The target is a (2Fe-2S)-binding protein from Planctomycetota, possibly one domain of a longer chain. The site combines short helices, a glycine-rich loop and the C-terminal tail, and faces a 75-residue minibinder with a five-stranded sheet. Every structure and every effect on binding here comes from computation, not measurement.

Target sequence: MNLDDPICLCHHVSLRKLLSFARRVQPKHPSQMADCLGAGTGCGWCIPTLSRIAEDPDGFRLDTSPEQYAAARKEYRRSGERPSLDDTNAPSGGEPNRDSP

Starting binder: QKIEIRVKKSKIKKFIKSLKKELKKEGFKMKRILDMGYHWTNYLAKDKKGIIIFINVLYSKSDIYKVDVYIEIDD

Modelled complex:
């Protein structure tokens, strides 16, 4: 993935904009990344990636090609299932924990 | 198309329960597909035709949640 490649495909938010936002704002919670042009508030595909960017914008790397990233999102939108390439943010599905809505 | 609703933290669990009930009346089964604790929860609601509604529940500040309901238009 390169700096001009989109990370949020629903709102067309590039890696460059997200990294710049995270460095400037230093978000305390991943949900603050949505203030960057609405990132992650569409289909939600990129939410784990946004969390990784927020945690370490200077160390962030995504070895997935833009083509692989987009193909996995297309499958996610079709099936409603999340593939393993974005599973660095462990909890997905199941019963809500106490603090989750 | 996206609709955004602001909900107090004290009411968010009841709001989500009510939303699930309303979507079920319309034939949609709602499930949580990503749970990042209180900060960001992502739900998917799907009907028998395969129409998908994405629901993002994001913590804002001052004990307010934002509930974004995203509907695919060009299916």
């Amino acid at each position: 993935m390169n700096l001009d490649d989109p990370i949020c495909l629903c709102h067309h938010v590039s890696l460059r904009k997200l990294l710049s936002f995270a460095r400037r704002v230093q978000p305390k919670h991943p949900s603050q990344m949505a203030d960057c042009l609405g990132a992650g508030t569409g289909c939600g595909w990129c939410i784990p990636t946004l969390s990784r960017i927020a945690e370490d914008p200077d160390g962030f790397r995504l070895d997935t090609s833009p083509e692989q990233y987009a193909a996995a999102r297309k499958e996610y939108r079709r099936s409603g299932e999340r593939p393993s390439l974005d599973d660095t943010n462990a909890p997905s599905g199941g019963e809500p924990n106490r603090d989750s809505p | 198309q996206k609709i955004e609703i602001r909900v107090k933290k004290s009411k968010i669990k009841k709001f989500i329960k009510s939303l699930k009930k309303e979507l079920k009346k319309e034939g949609f089964k709602m499930k949580r597909i990503l749970d990042m604790g209180y900060h960001w929860t992502n739900y998917l609601a799907k009907d028998k035709k395969g129409i998908i509604i994405f629901i993002n529940v994001l913590y804002s500040k001052s004990d307010i949640y934002k509930v974004d309901v995203y509907i695919e238009i060009d299916d």

Each design is compared with the reference, the best binder so far, which begins as the starting sequence.

Is the Tyr43Met variant predicted to bind the target more tightly than the reference? No, modelled binding is weaker. On the binder's third strand, Tyr43 hydrogen-bonds to the backbone of the target's last residue, Pro101. Methionine has no hydroxyl and makes no steady contact. Binder Ile12 and Lys13 also let go of the tail, suggesting that the tyrosine helps hold it in place.

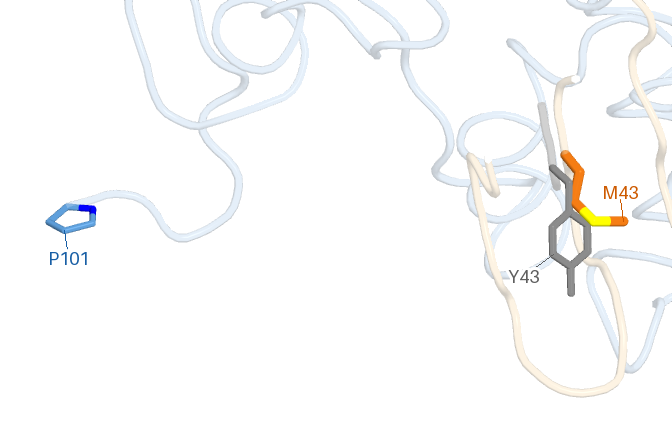
Tyr43Met beside target Pro101, with the old side chain gray, the new one orange and target residues blue. Here and below, any dashes link polar atoms that lie close in one sampled model; the text counts only contacts that most of the models share.

Does Asp74Leu cost any predicted binding? No, it gains binding in the model. Near the binder's C-terminus, Asp74 has no steady partner, whereas leucine brushes target Arg77 and Arg78. Arginine's hydrocarbon stem can accept a nonpolar neighbor, though so light a touch explains the gain only partly. Leu74 enters the reference.

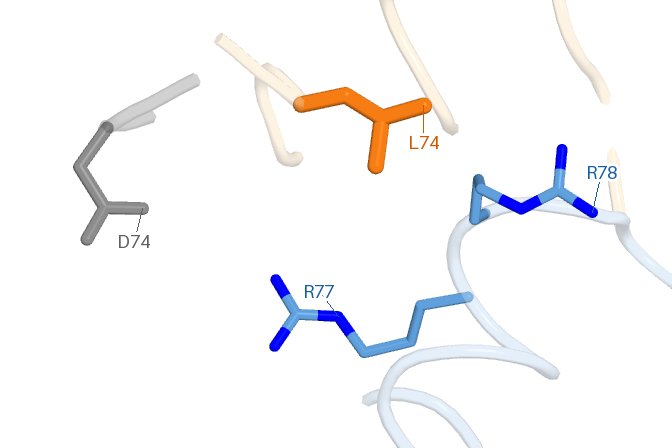
Asp74Leu with target Arg77 and Arg78, the old binder overlaid on the new pose.

What does Arg32Gln/Tyr38Ser/Glu72Val/Leu74Arg do to predicted affinity? It lowers it sharply, and no reliable complex emerges. In the reference, binder Arg32 and Tyr38 lie against tail residues Pro96 and Asp99, while binder Glu72 forms a salt bridge with target Arg77. Removing that acid and adding a positive charge beside the target's arginines could be unfavorable, but the four effects cannot be separated.

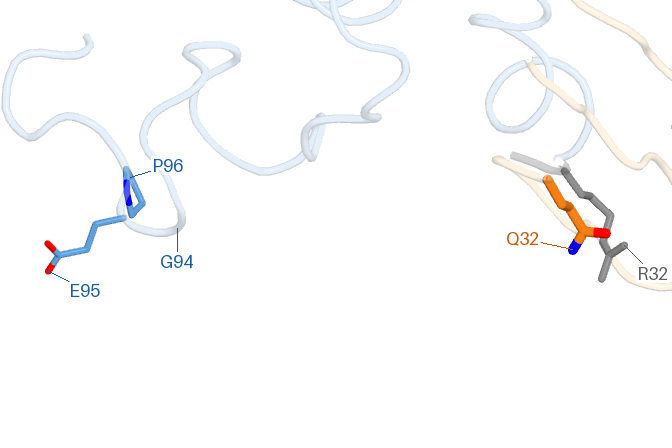
Arg32Gln with target Gly94, Glu95 and Pro96.

Does Lys13Met/Ile16Val/Lys31Phe/Tyr38Phe show enhanced predicted affinity over the reference? No, it is greatly diminished, with no dependable binding arrangement. Lys13 and Ile16, on the binder's helix, originally touch target Pro101, the latter only lightly, and binder Tyr38 meets target Asp99. On the second strand, Lys31 pairs with target Glu81 and hydrogen-bonds to the Gly80 backbone. Phenylalanine can do neither, which is one possible cause.

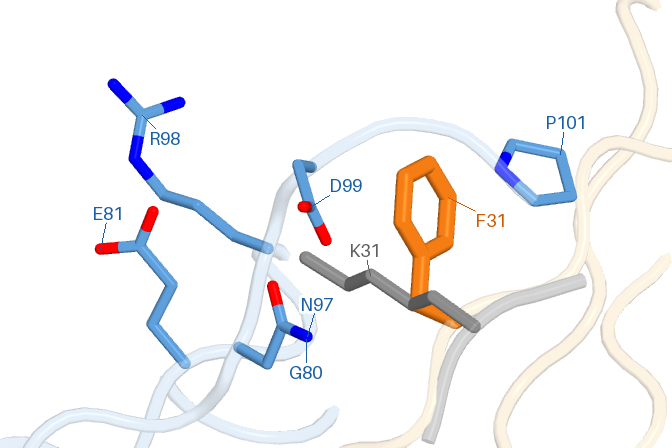
Lys31Phe with target Gly80, Glu81, Asn97, Arg98, Asp99 and Pro101.

Is Gly37Pro expected to bind more tightly than the reference? No, predicted binding is far weaker. Gly37, in the loop between the binder's second and third strands, makes a backbone hydrogen bond to target Ser100. That bond disappears, as does the binder helix's packing on target Pro101. Proline lacks an amide hydrogen and restricts the backbone, so it probably suits this turn poorly.

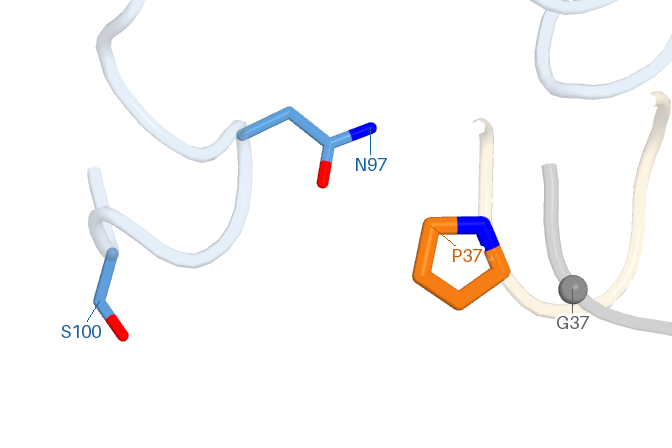
Gly37Pro with target Asn97 and Ser100.

Does Asp35Pro/Gly37Lys/Phe54Trp/Asp68Asn cost anything in modelled binding? Yes, a great deal is lost. Binder positions 35 and 37 give up their hydrogen bonds to target Asn97 and Ser100, and the binder shifts. Its Trp54 keeps the phenylalanine's contacts and adds target Arg77, while its Asn68 still meets target Thr41. The broken tail bonds are plausible causes, though no mutation is isolated.

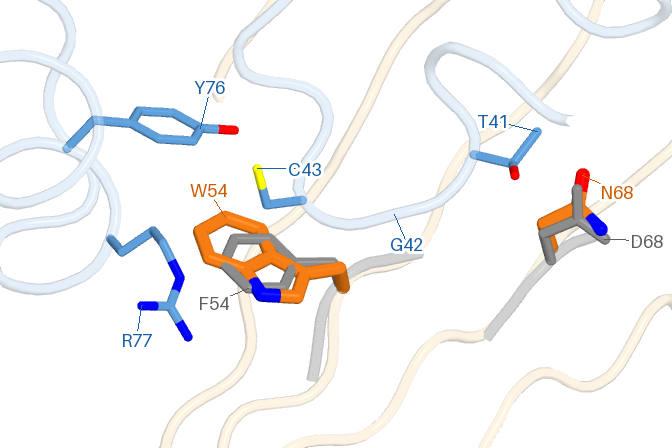
Phe54Trp and Asp68Asn with target Thr41, Gly42, Cys43, Tyr76 and Arg77.

How does Lys2Leu/Met36Leu/His39Ile/Tyr65Arg affect predicted affinity? It lowers it. The binder settles differently, with position 36 moving from target Pro30 to Ile47. The nonpolar replacements at binder positions 2 and 39 cannot keep the hydrogen bonds to target Thr41 and His29, and binder Arg65 loses the tyrosine's contact with target Pro101. Any of these could contribute.

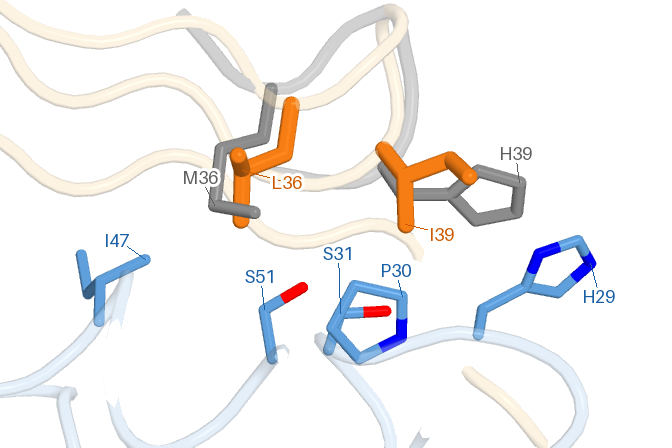
Met36Leu and His39Ile with target His29, Pro30, Ser31, Ile47 and Ser51.

Is affinity enhanced in the model of Asp35Asn/Met36Ile/Asn42Asp/Glu72Asp? No, it is much diminished, and the binder cannot be placed with confidence. These conservative-looking swaps all alter working residues. In the reference, binder Asp35 bonds to the tail, Met36 rests on target Pro30, Asn42 bonds to target Tyr76, and Glu72 reaches target Arg77. Small changes in charge, branching and length may add up.

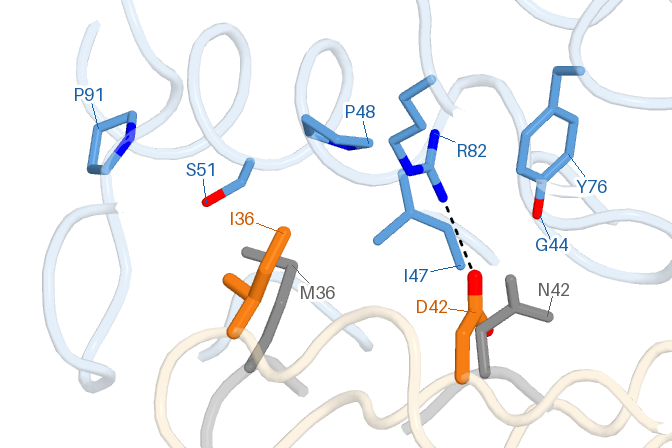
Asn42Asp and Met36Ile with target Gly44, Ile47, Pro48, Ser51, Tyr76, Arg82 and Pro91.

Does Lys31Met bind the target more tightly in the prediction? No, it binds more weakly. Methionine is about as long as lysine but uncharged, and both the salt bridge to target Glu81 and the hydrogen bond to target Gly80 vanish. Several tail contacts go too. This single swap suggests that the charged tip matters at binder position 31.

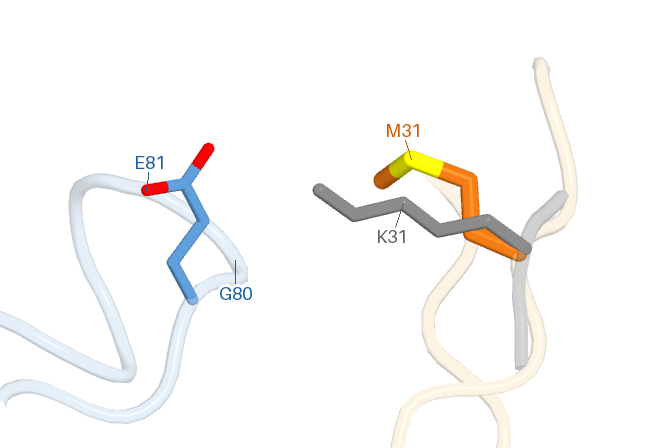
Lys31Met with target Gly80 and Glu81.

Is there a predicted cost to Ser10Lys/His39Tyr? Yes, a large one. Binder loop position 10 has no steady partner before or after. At the start of the third strand, Tyr39 lies against target His29 and Pro30 but lacks histidine's hydrogen bond to His29, and some tail contacts are lost. Extra packing may not replace a well-placed polar bond, although Lys10 could also contribute.

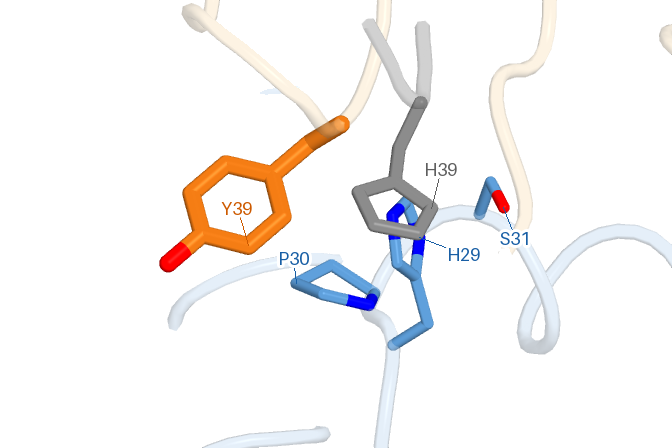
His39Tyr with target His29, Pro30 and Ser31.

What does Lys13Met/Ile52Val do to computed affinity? It reduces it. Binder residue 13 moves from target Pro101 to Asp99, an acid that methionine cannot complement. On the binder's fourth strand, the shorter valine loses isoleucine's faint contact with target Arg77. Either change could be responsible.

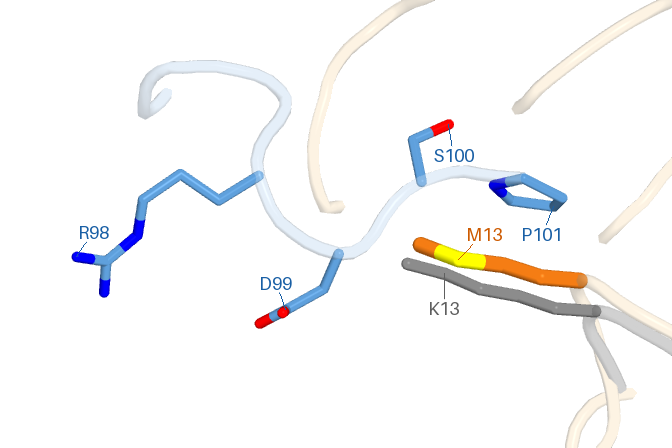
Lys13Met with target Arg98, Asp99, Ser100 and Pro101.

Does Phe54Thr/Asn56Phe show enhanced affinity in the prediction? No, it is severely diminished, and no trustworthy complex forms. On the binder's fourth strand, Phe54 covers target Gly42, Cys43 and Tyr76, while Asn56 hydrogen-bonds to the Gly42 backbone. The pair probably removes a broad packing surface and puts bulk where the target's loop needs a small polar partner.

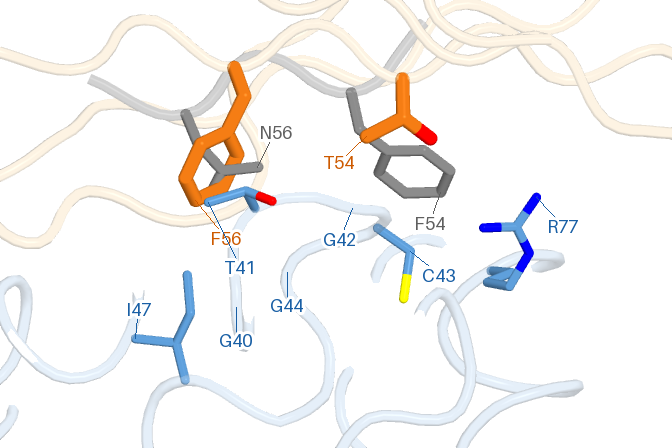
Asn56Phe and Phe54Thr with target Gly40, Thr41, Gly42, Cys43, Gly44, Ile47 and Arg77.

Is Tyr65Arg on its own predicted to bind more tightly than the reference? No, far more weakly. Tyr65, on the binder's fifth strand, packs against target Pro101, and aromatic rings are good partners for proline. Arginine finds no steady contact, and the binder shifts, losing its Lys2 contacts with target His11 and Thr41. The ring seems to help set the overall placement, though the contacts do not explain why the earlier combination containing Arg65 suffers less.

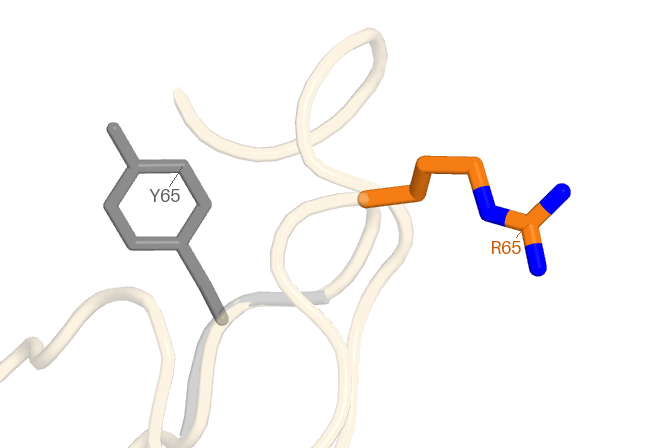
Tyr65Arg with the old binder overlaid on the new pose and no target residue near enough to draw.

Does Tyr38Arg cost any modelled binding? Yes, much is lost. In the binder's loop, Tyr38 lies against target Asp99. Arginine might seem a natural match for that acid, yet it makes no steady contact, and the binder's helix loses target Pro101. A flat ring may support the tail better than a flexible charged chain.

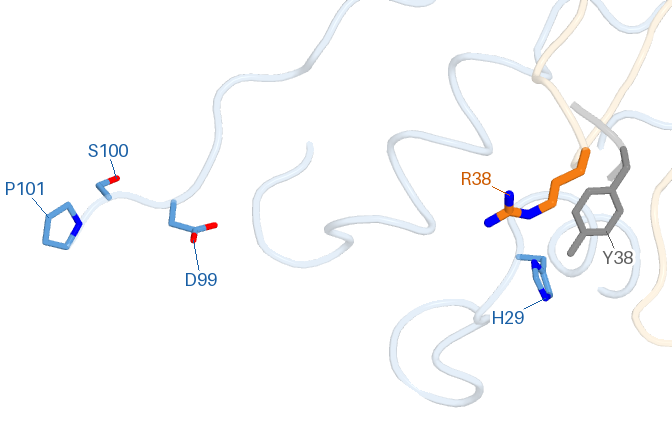
Tyr38Arg with target His29, Asp99, Ser100 and Pro101.

What does Lys31Tyr/Leu34Trp/Tyr65Leu/Tyr70His do to predicted affinity? It lowers it greatly. Binder Tyr31 trades target Gly80 and Glu81 for the tail, and Trp34 leaves target Ile47 while picking up Arg82 and several tail residues. Binder positions 65 and 70 lose target Pro101 and Cys10, respectively. The new contacts apparently do not make up for the displaced ones.

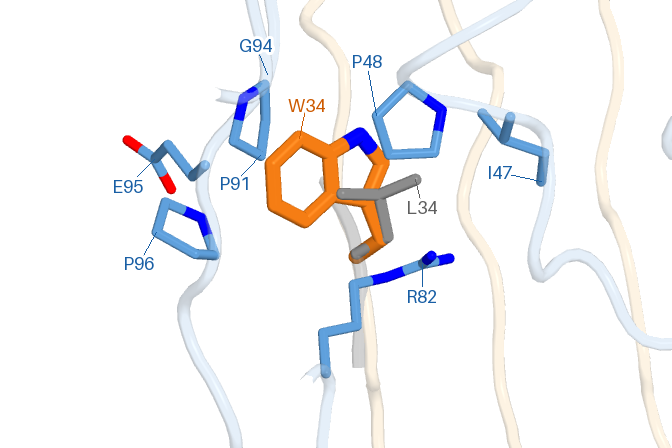
Leu34Trp with target Ile47, Pro48, Arg82, Pro91, Gly94, Glu95 and Pro96.

Does Ile52Leu show enhanced predicted affinity over the reference? Yes, it is enhanced. Isoleucine only grazes target Arg77, whereas leucine packs against it. Binder Leu74 also settles onto target Arg78, and binder Glu72 gains a salt bridge with target Arg73. Moving the branch point outward seems to improve the fit to this arginine-rich helix. Leu52 joins Leu74 in the reference.

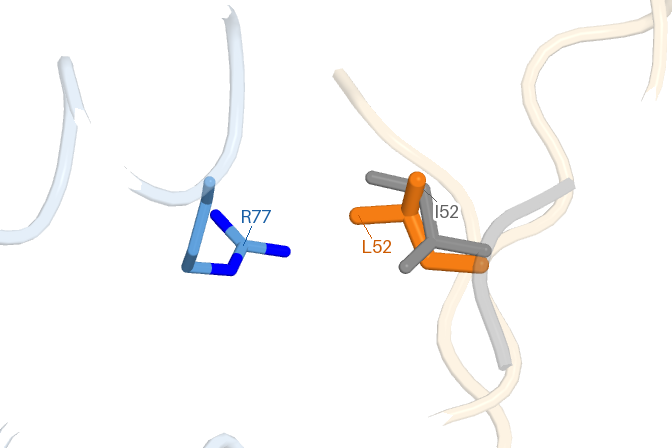
Ile52Leu beside target Arg77.

Is Lys2Leu/Tyr38Phe/Lys66Arg/Asp68Phe expected to bind more tightly? Yes, predicted binding is tighter. On the binder's fifth strand, Arg66 forms a salt bridge with target Asp35 where lysine had no steady partner, and Phe68 offers target Thr41 a nonpolar face in place of an acid. Binder Leu2 loses the hydrogen bond to Thr41, and Phe38 keeps a ring lightly against the tail. The salt bridge is an appealing explanation but is not tested alone. All four are carried forward, including two seen earlier in losing combinations.

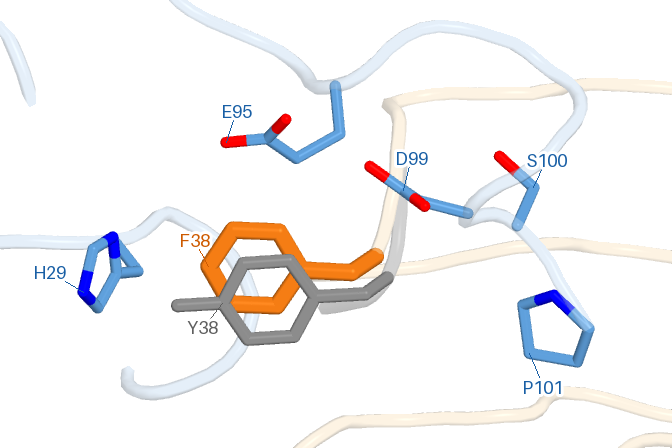
Tyr38Phe with target His29, Glu95, Asp99, Ser100 and Pro101.

Does Phe54Trp/Ser62Pro cost anything in predicted binding? No, it gains. Binder Trp54 still covers target Gly42, Cys43 and Tyr76 and extends to Arg77, which binder Leu52 now releases. A broad indole ring suits an arginine neighbor. Binder Pro62, like the serine, has no steady target contact but may stiffen its loop, so the credit cannot be divided. Both enter the reference.

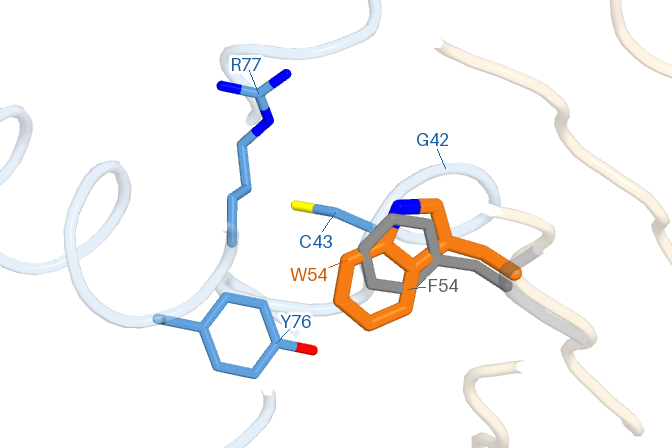
Phe54Trp with target Gly42, Cys43, Tyr76 and Arg77.

What does Leu74Phe do to modelled affinity? It lowers it. Binder Leu74 by now packs against target Arg77 and Arg78, while phenylalanine only skims Arg77. Binder Lys46 also loses its hydrogen bond to the Arg78 backbone. The rigid ring probably fits this edge less well, and leucine stays.

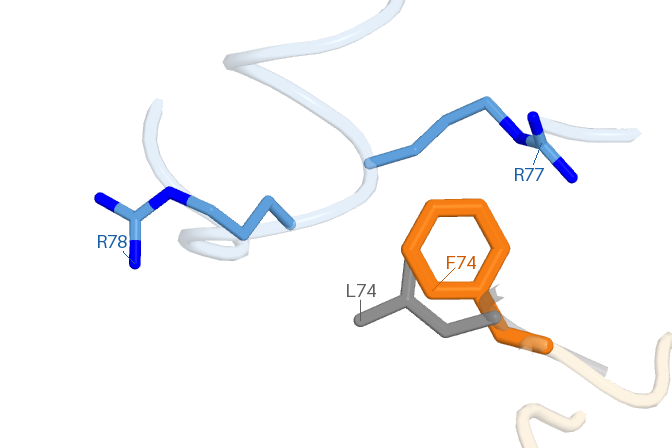
Leu74Phe with target Arg77 and Arg78.

The best design carries Lys2Leu/Tyr38Phe/Ile52Leu/Phe54Trp/Ser62Pro/Lys66Arg/Asp68Phe/Asp74Leu. It is predicted to bind far better than the starting binder, with a confidently modelled interface.

Final binder: QLIEIRVKKSKIKKFIKSLKKELKKEGFKMKRILDMGFHWTNYLAKDKKGILIWINVLYSKPDIYRVFVYIEILD

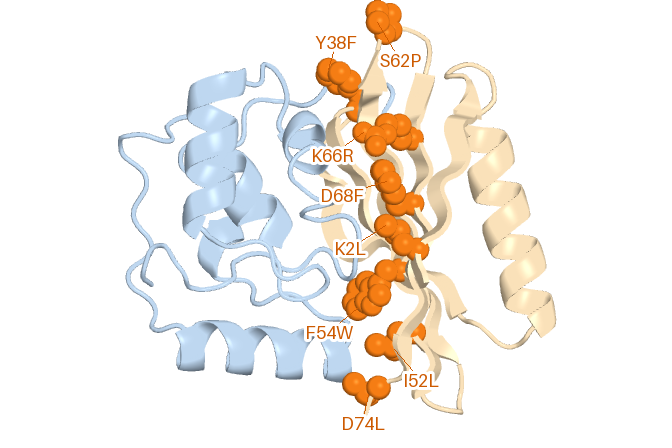
The final complex, with the target pale blue, the binder pale orange and side chains that differ from the start as orange spheres.

The predictions favor a binder whose sheet covers the target's glycine-rich loop and neighboring helices. Binder Trp40 and Leu34, present from the start, supply nonpolar packing around target Ile47, beside a large aromatic at binder position 54 and backbone hydrogen bonding from Asn56. Along the arginine-rich helix, the model prefers leucines at binder positions 52 and 74, with Glu72 supplying the opposite charge. Binder Lys31 and Arg66 meet target Glu81 and Asp35, and binder His39 bonds to target His29. Support for Trp54, Asn56, Glu72, Arg66 and His39 comes only from combined mutations.

For the target's tail, the predictions favor tyrosines at binder positions 43 and 65, an aromatic ring at 38, and the hydrogen bonds from Asp35 and Gly37. They disfavor proline at 37, arginine at 38 or 65, methionine at 31 or 43, and phenylalanine at 74, each of which weakens modelled binding on its own.